Biochemist: The target is an archaeal riboflavin kinase: MVVRQHHMGEFKGKVVSGLNEGSAYVTKYLEQLRNNLGFEPFPGTLDLKIDAKSRSLLKNPLKIKGPTEDLAPVDTYFVMLNDEVEGAIVVPEKTAHDKTTIEIVSPVNLREHFGLKDGDEVLLRLE

The starting binder is: QVVDLSRWEDVDLVFDGGGAYFIFYNKDRYKIVQLPPGKDEQYYLNEYNIVRHDIKRLLRAAQ

Here is the predicted structure of the unmutated complex.
């Protein structure tokens, strides 16, 4: 079996308002994210809505263990955002229902960096 | 084993039933590196993701 990241994996996501606690989530996993992703995460996430076709491109994750046995692993996928800023898609292992809303971690506050508001589009390129 | 990642443009991970290895490549050359045996599949996938991302970071830095 050959595992090969698809370098034509790019798609757009639409900025949505998250109801999750991205800041608390990143804080709990901070050391694990820093050590595995190779950057210092901004304490927050950007939530993007993507279509099912785009979601199907997320394969062969970097799986990051939680800091304790009680905290579930998270699947991550390296991306470039708007061909400018690096980041990662983060998907909790036990995501229950809607897998087409994804969360992005990055070394910068993406909303402020790109001046994003709900409904704006972001280009993601899988790496 | 130590691999100079700056020489390569990409990497594949291969499972062949008897083990796991990386194939590093660019447009001209390739190099096969055998990985330590006895790990689960996710161990190799994690190493693959990290190594490939490092290659891509080096390529961007060289632009």
């Amino acid at each position: 079996m050959v595992v090969r990241q698809h370098h034509m994996g790019e798609f757009k996501g639409k900025v949505v308002s998250g109801l999750n606690e991205g800041s608390a989530y990143v804080t709990k996993y901070l050391e694990q994210l820093r050590n595995n992703l190779g950057f210092e995460p901004f304490p927050g996430t950007l939530d993007l809505k993507i279509d099912a076709k785009s979601r199907s491109l997320l394969k062969n994750p970097l799986k990051i263990k939680g800091p304790t046995e009680d905290l579930a692993p998270v699947d991550t996928y390296f991306v470039m955002l708007n061909d400018e800023v690096e980041g990662a898609i983060v998907v909790p292992e036990k995501t229950a229902h809607d897998k087409t809303t994804i969360e992005i971690v990055s070394p910068v506050n993406l909303r402020e960096h790109f001046g994003l508001k709900d409904g704006d589009e972001v280009l993601l390129r899988l790496e | 084993q130590v691999v100079d990642l700056s020489r390569w443009e990409d990497v594949d991970l291969v499972f062949d039933g008897g083990g796991a290895y990386f194939i590093f490549y660019n447009k001209d050359r390739y190099k096969i590196v055998q990985l330590p045996p006895g790990k689960d599949e996710q161990y190799y996938l994690n190493e693959y993701n990290i190594v490939r991302h490092d290659i891509k970071r080096l390529l961007r830095a060289a632009q």

Structural biologist: Every structure and binding effect we discuss is predicted, not measured.

Biochemist: Round one combines L13P and R52P. The binder's strand residue L13 pairs backbones with target V3, while helical R52 touches target Q5 and hydrogen-bonds to E127's backbone. Stronger binder, weaker, or unchanged?

Structural biologist: Predicted to be far weaker, with no reliable docking. Proline lacks the backbone NH that strands and helices use, so either swap could be responsible.

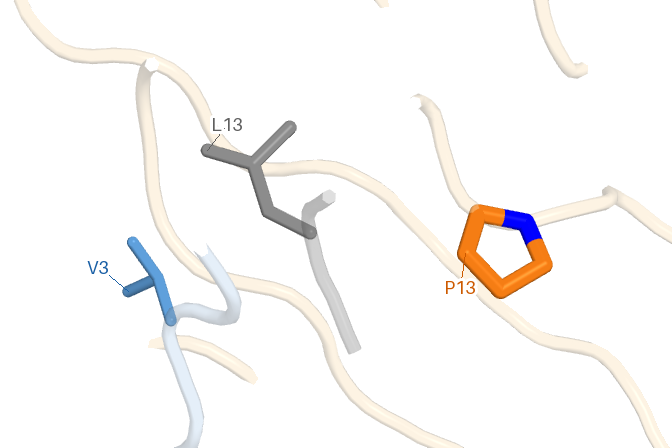
L13P laid onto the parent's pose near target V3, with old side chains gray, new ones orange and target residues blue. Only one of the repeated predictions is pictured each time, with dashes for its possible hydrogen bonds; the text counts only contacts that most of the models share.

Biochemist: V14 rests against target V2. How does V14A fare against the parent sequence?

Structural biologist: About equally in the prediction, so valine stays. Alanine touches target V3 instead, and valine's branching seems dispensable.

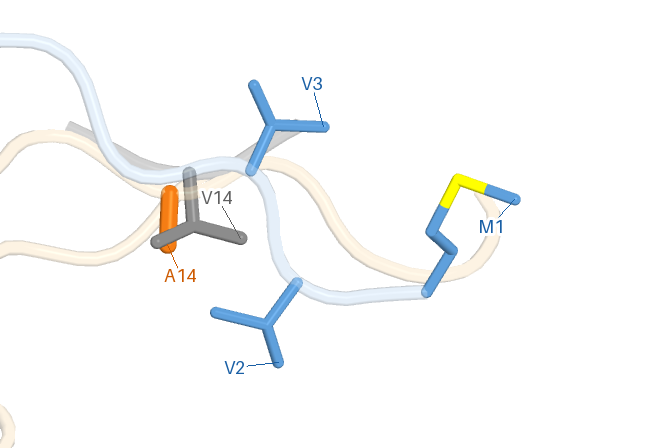
V14A with target M1, V2 and V3.

Biochemist: Evaluate R57L with R60K. Both helical arginines form salt bridges with target E86. R57 also hydrogen-bonds to the target backbone at L37 and G38, and R60 reaches target M80 and E127.

Structural biologist: The pair is expected to underperform badly, and its placement is uncertain. Leucine drops a charge and lysine offers fewer hydrogen bonds, though their effects aren't separable.

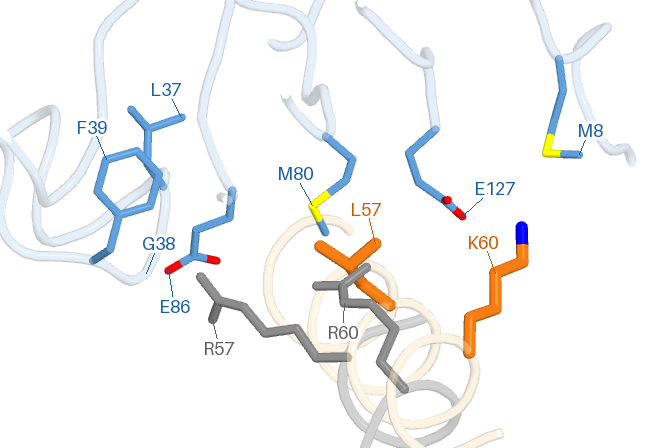
R57L and R60K with target L37, G38, M80, E86 and E127.

Biochemist: Helical Q42 hydrogen-bonds to target P61's backbone and leans on K63. Any penalty or bonus from Q42E?

Structural biologist: A large predicted penalty, with no dependable pose. Glutamate might seem suited to a neighbouring lysine, but it cannot donate a hydrogen bond to a backbone carbonyl, which may matter more.

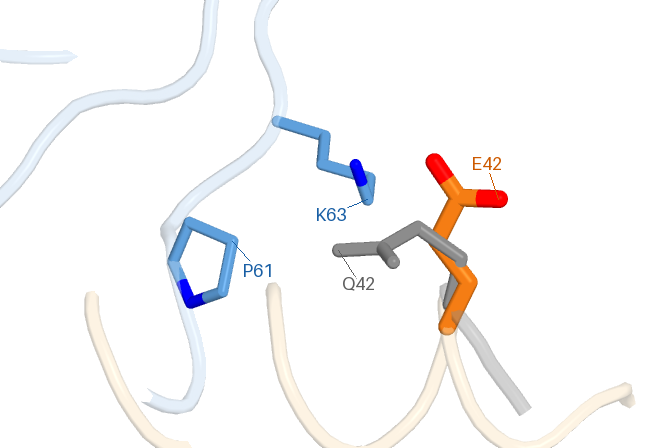
Q42E with target P61 and K63.

Biochemist: How do Q42L and N49Q together affect the favourability of binding? Further along Q42's helix, N49 hydrogen-bonds to target N60's backbone and touches L62.

Structural biologist: It goes down in the model. Q49 keeps those contacts and adds a hydrogen bond to target Q5, while L42 retains target K63 but loses the P61 bond. That loss may contribute, although neighbouring contacts also shift.

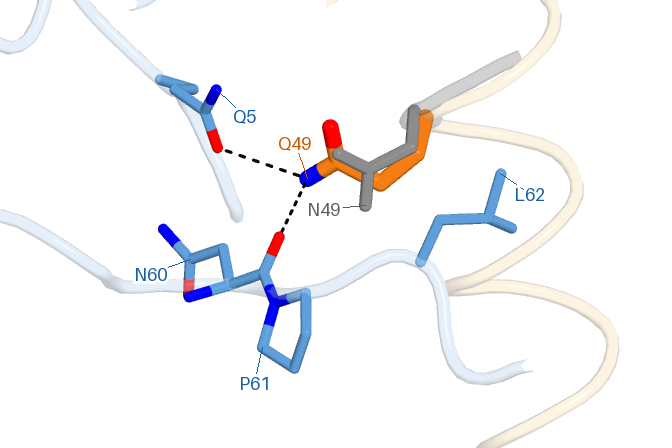
N49Q with target Q5, N60, P61 and L62.

Biochemist: Do V14E and I32T leave the target held more or less firmly? V14 touches target V2, and I32, on the third strand, has no lasting target contact.

Structural biologist: More firmly, by prediction, and both enter the parent sequence. E14 still touches target V2 and T32 still makes no consistent contact. The contacts don't explain the gain, and neither swap can be credited alone.

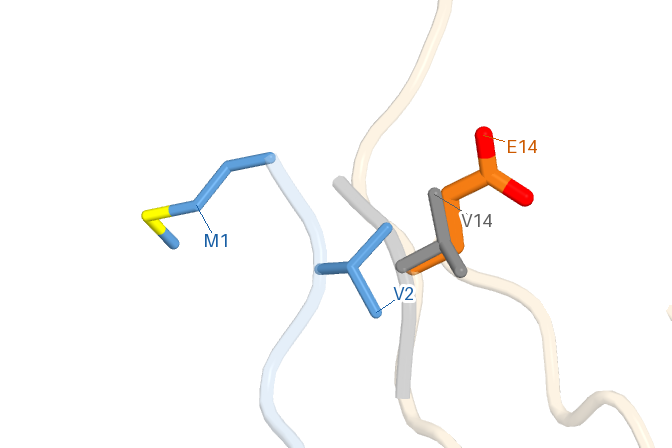
V14E with target M1 and V2.

Biochemist: R57 still bonds to the target's L37 and G38 backbone and pairs with E86. Is R57H stronger, weaker, or unchanged?

Structural biologist: Computed to be much weaker. Histidine only grazes target E86. Shorter and mostly neutral, it probably cannot replace arginine's reach and charge.

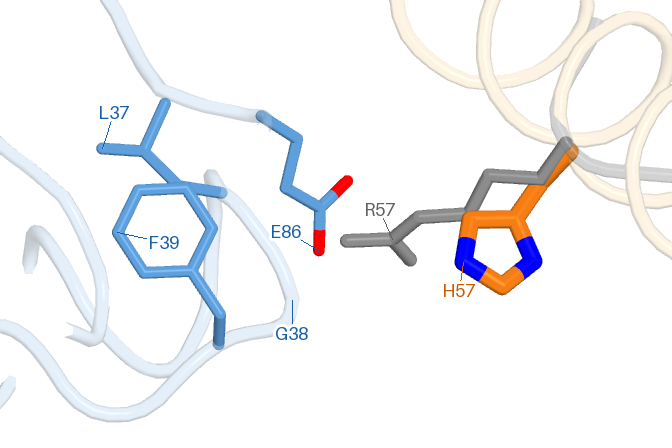
R57H with target L37, G38, F39 and E86.

Biochemist: How does F15L fare with Q42E? Strand residue F15 pairs backbones with target M1 and lies against it, while Q42 meets target P61 and K63.

Structural biologist: Worse, in the prediction. L15 preserves the M1 contacts, and E42 touches target K63 without bonding to P61. The drop is milder than for Q42E alone, but the parent sequence has changed too, so leucine isn't necessarily compensating.

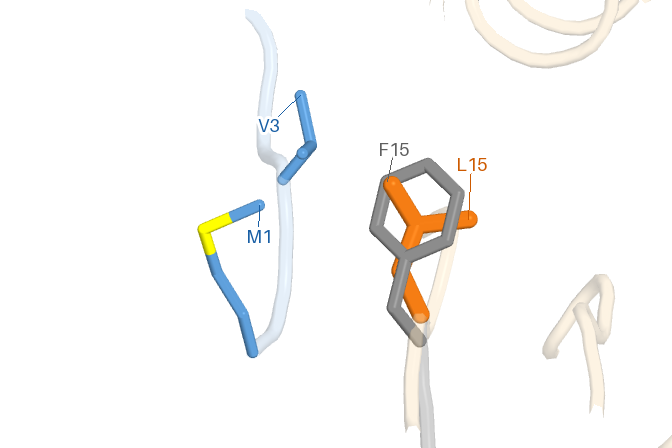
F15L with target M1 and V3.

Biochemist: Assess Y48W. This helical tyrosine sits against target V3 and hydrogen-bonds to Q5's backbone.

Structural biologist: It is predicted to outperform the parent sequence and replaces it. Tryptophan gives up the hydrogen bond but covers target V3, R4 and Q5, and binder R52 gains packing against target E127. The broader ring presumably repays the lost bond.

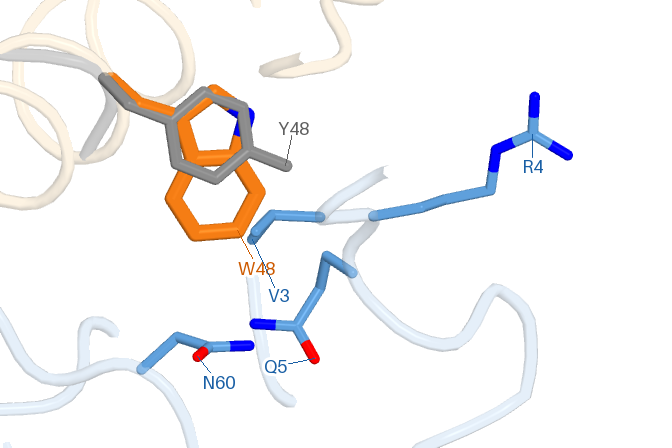
Y48W with target V3, R4, Q5 and N60.

Biochemist: Any cost or benefit from E14W with N46H? E14 touches target V2, while helical N46 touches target L62 and hydrogen-bonds to K63's backbone.

Structural biologist: A heavy predicted cost, and no trustworthy complex. Tryptophan may be too bulky, or histidine may misplace the hydrogen bond. This round can't distinguish them.

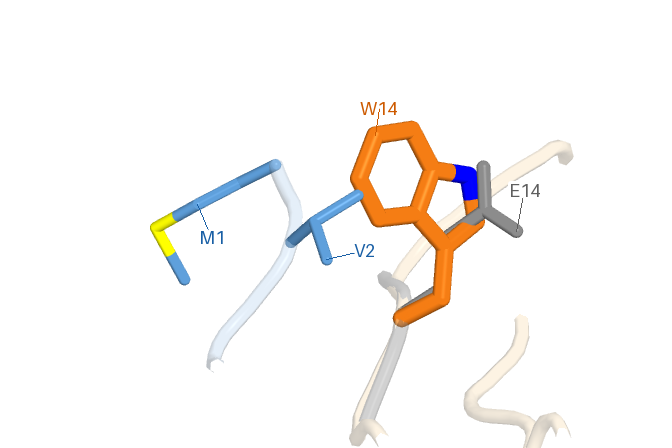
E14W laid onto the parent's pose near target M1 and V2.

Biochemist: L45, on the helix, nestles against target V3 and N60. What does L45N do to binding favourability?

Structural biologist: It falls sharply in the model, leaving the docking uncertain. Asparagine is similar in size but polar, so the likely loss is hydrophobic packing against target V3.

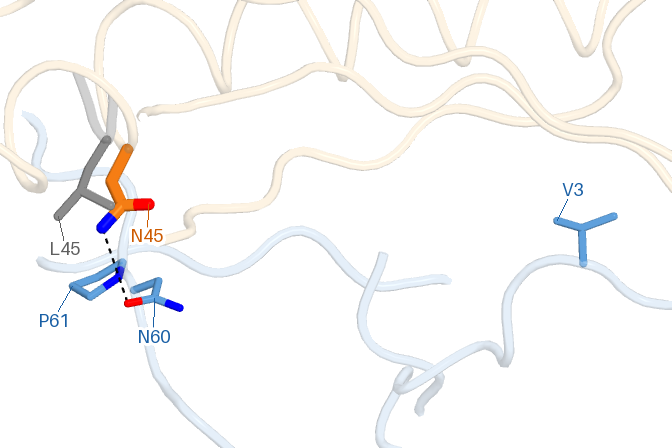
L45N with target V3, N60 and P61.

Biochemist: Helical E41 only brushes target M1. I'm curious how firmly E41L holds the target.

Structural biologist: Far less firmly, by prediction, with no convincing pose. So faint a contact doesn't explain that.

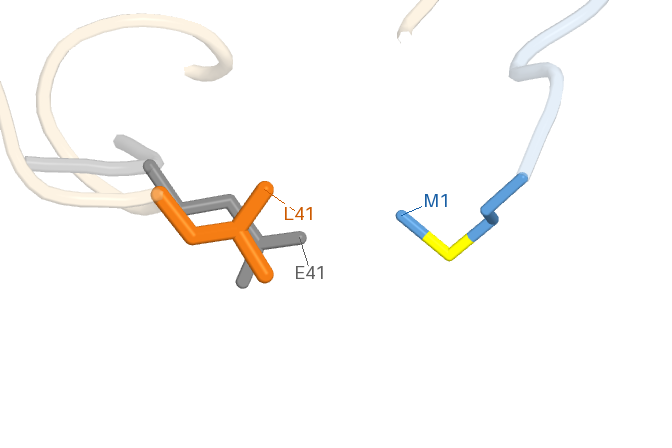
E41L laid onto the parent's pose near target M1.

Biochemist: H53, on the helix, touches target F78 and hydrogen-bonds to E86. Would you class H53W as stronger, weaker, or unchanged?

Structural biologist: Stronger in the prediction, and it becomes the parent sequence. Tryptophan keeps both contacts and adds target V79, M80 and E127. Binder R52 trades its packing on target E127 for a bond to L126's backbone, and binder R57 loses its bond to target G38. The larger ring probably fills this partly hydrophobic patch better while still donating through its NH.

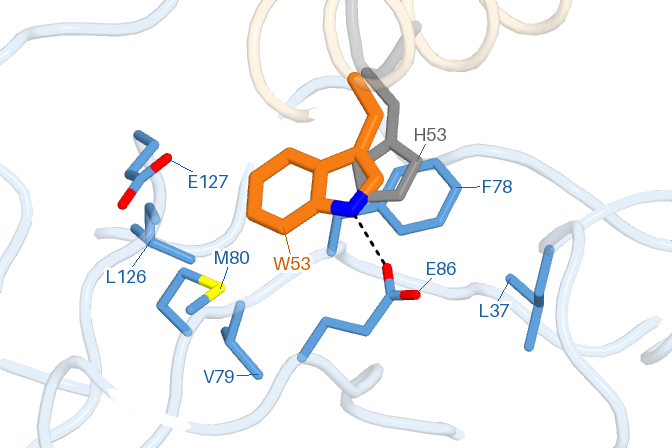
H53W with target F78, V79, M80, E86 and E127.

Biochemist: Q42 still bonds to target P61 and touches K63. How does Q42K compare?

Structural biologist: It is predicted to fare far worse and can't be placed reliably. Lysine can donate hydrogen bonds, but its length and positive charge may be unsuitable beside target K63. With glutamate also disfavoured, a neutral amide seems the best match.

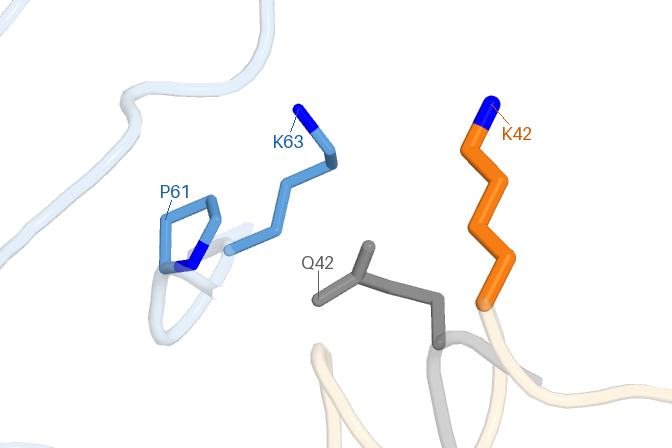
Q42K laid onto the parent's pose near target P61 and K63.

Biochemist: Evaluate N46S, at the asparagine that touches target L62 and bonds to K63's backbone.

Structural biologist: It is expected to underperform greatly, with no credible docking. Serine is probably too short to keep both contacts. Given the earlier round containing N46H, asparagine's particular geometry may matter.

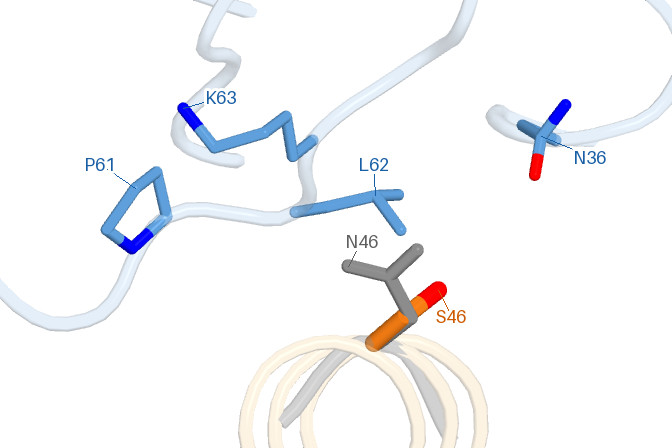
N46S laid onto the parent's pose near target P61, L62 and K63.

Biochemist: N49 bonds to target N60's backbone and touches L62. Any penalty or bonus from N49M?

Structural biologist: A large computed penalty. Methionine touches both residues but loses the hydrogen bond that glutamine preserved. The binder's strand also shifts: L13 gains backbone pairing with target R4 and E14 touches target M1, while D12 loses target V2 and its salt bridge to R4. Losing the amide plausibly unsettles the wider fit.

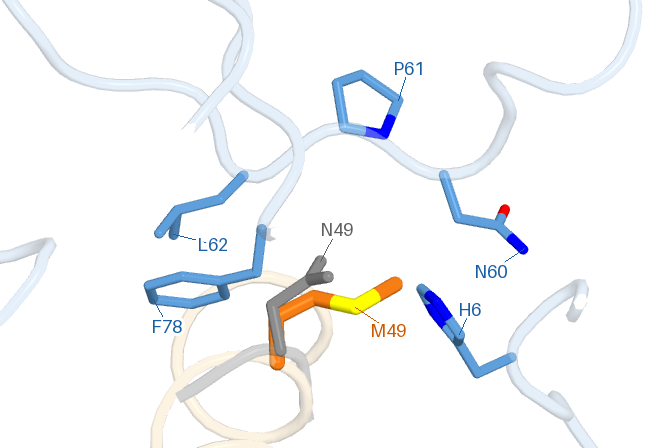
N49M with target N60, P61 and L62.

Biochemist: Which design comes out best overall?

Structural biologist: The one carrying V14E, I32T, Y48W and H53W. It is predicted to bind far better than the start, with a confidently modelled interface: QVVDLSRWEDVDLEFDGGGAYFIFYNKDRYKTVQLPPGKDEQYYLNEWNIVRWDIKRLLRAAQ

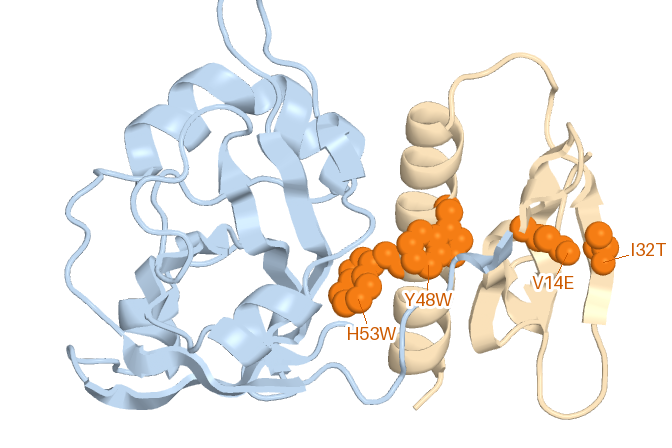
The final complex, with the target pale blue, the binder pale orange and changed side chains as orange spheres.

Biochemist: What does this target want from a binder?

Structural biologist: The predictions favour a strand and a helix working together. Binder L13 and F15 pair backbones with target V3 and M1, while binder D12 forms a salt bridge with target R4. Position 14 accepts alanine, and carries glutamate in the best design.

On the helix, they favour neutral amides at Q42, N46 and N49, bonding to the target backbone at P61, K63 and N60, respectively. Hydrophobic L45 and broad W48 cover target V3, and W53 spans target F78 through M80. Long, positive R57 and R60 pair with target E86 and E127, though only R57 is changed in isolation.

They argue against prolines in these structural elements, either charge at 42, shorter side chains at 46 or 57, a polar residue at 45, and removing the amide at 49. Even lightly engaged E41 is best kept. The clearest predicted gains come from enlarging aromatic residues that already face the target while preserving the amides and arginines around them.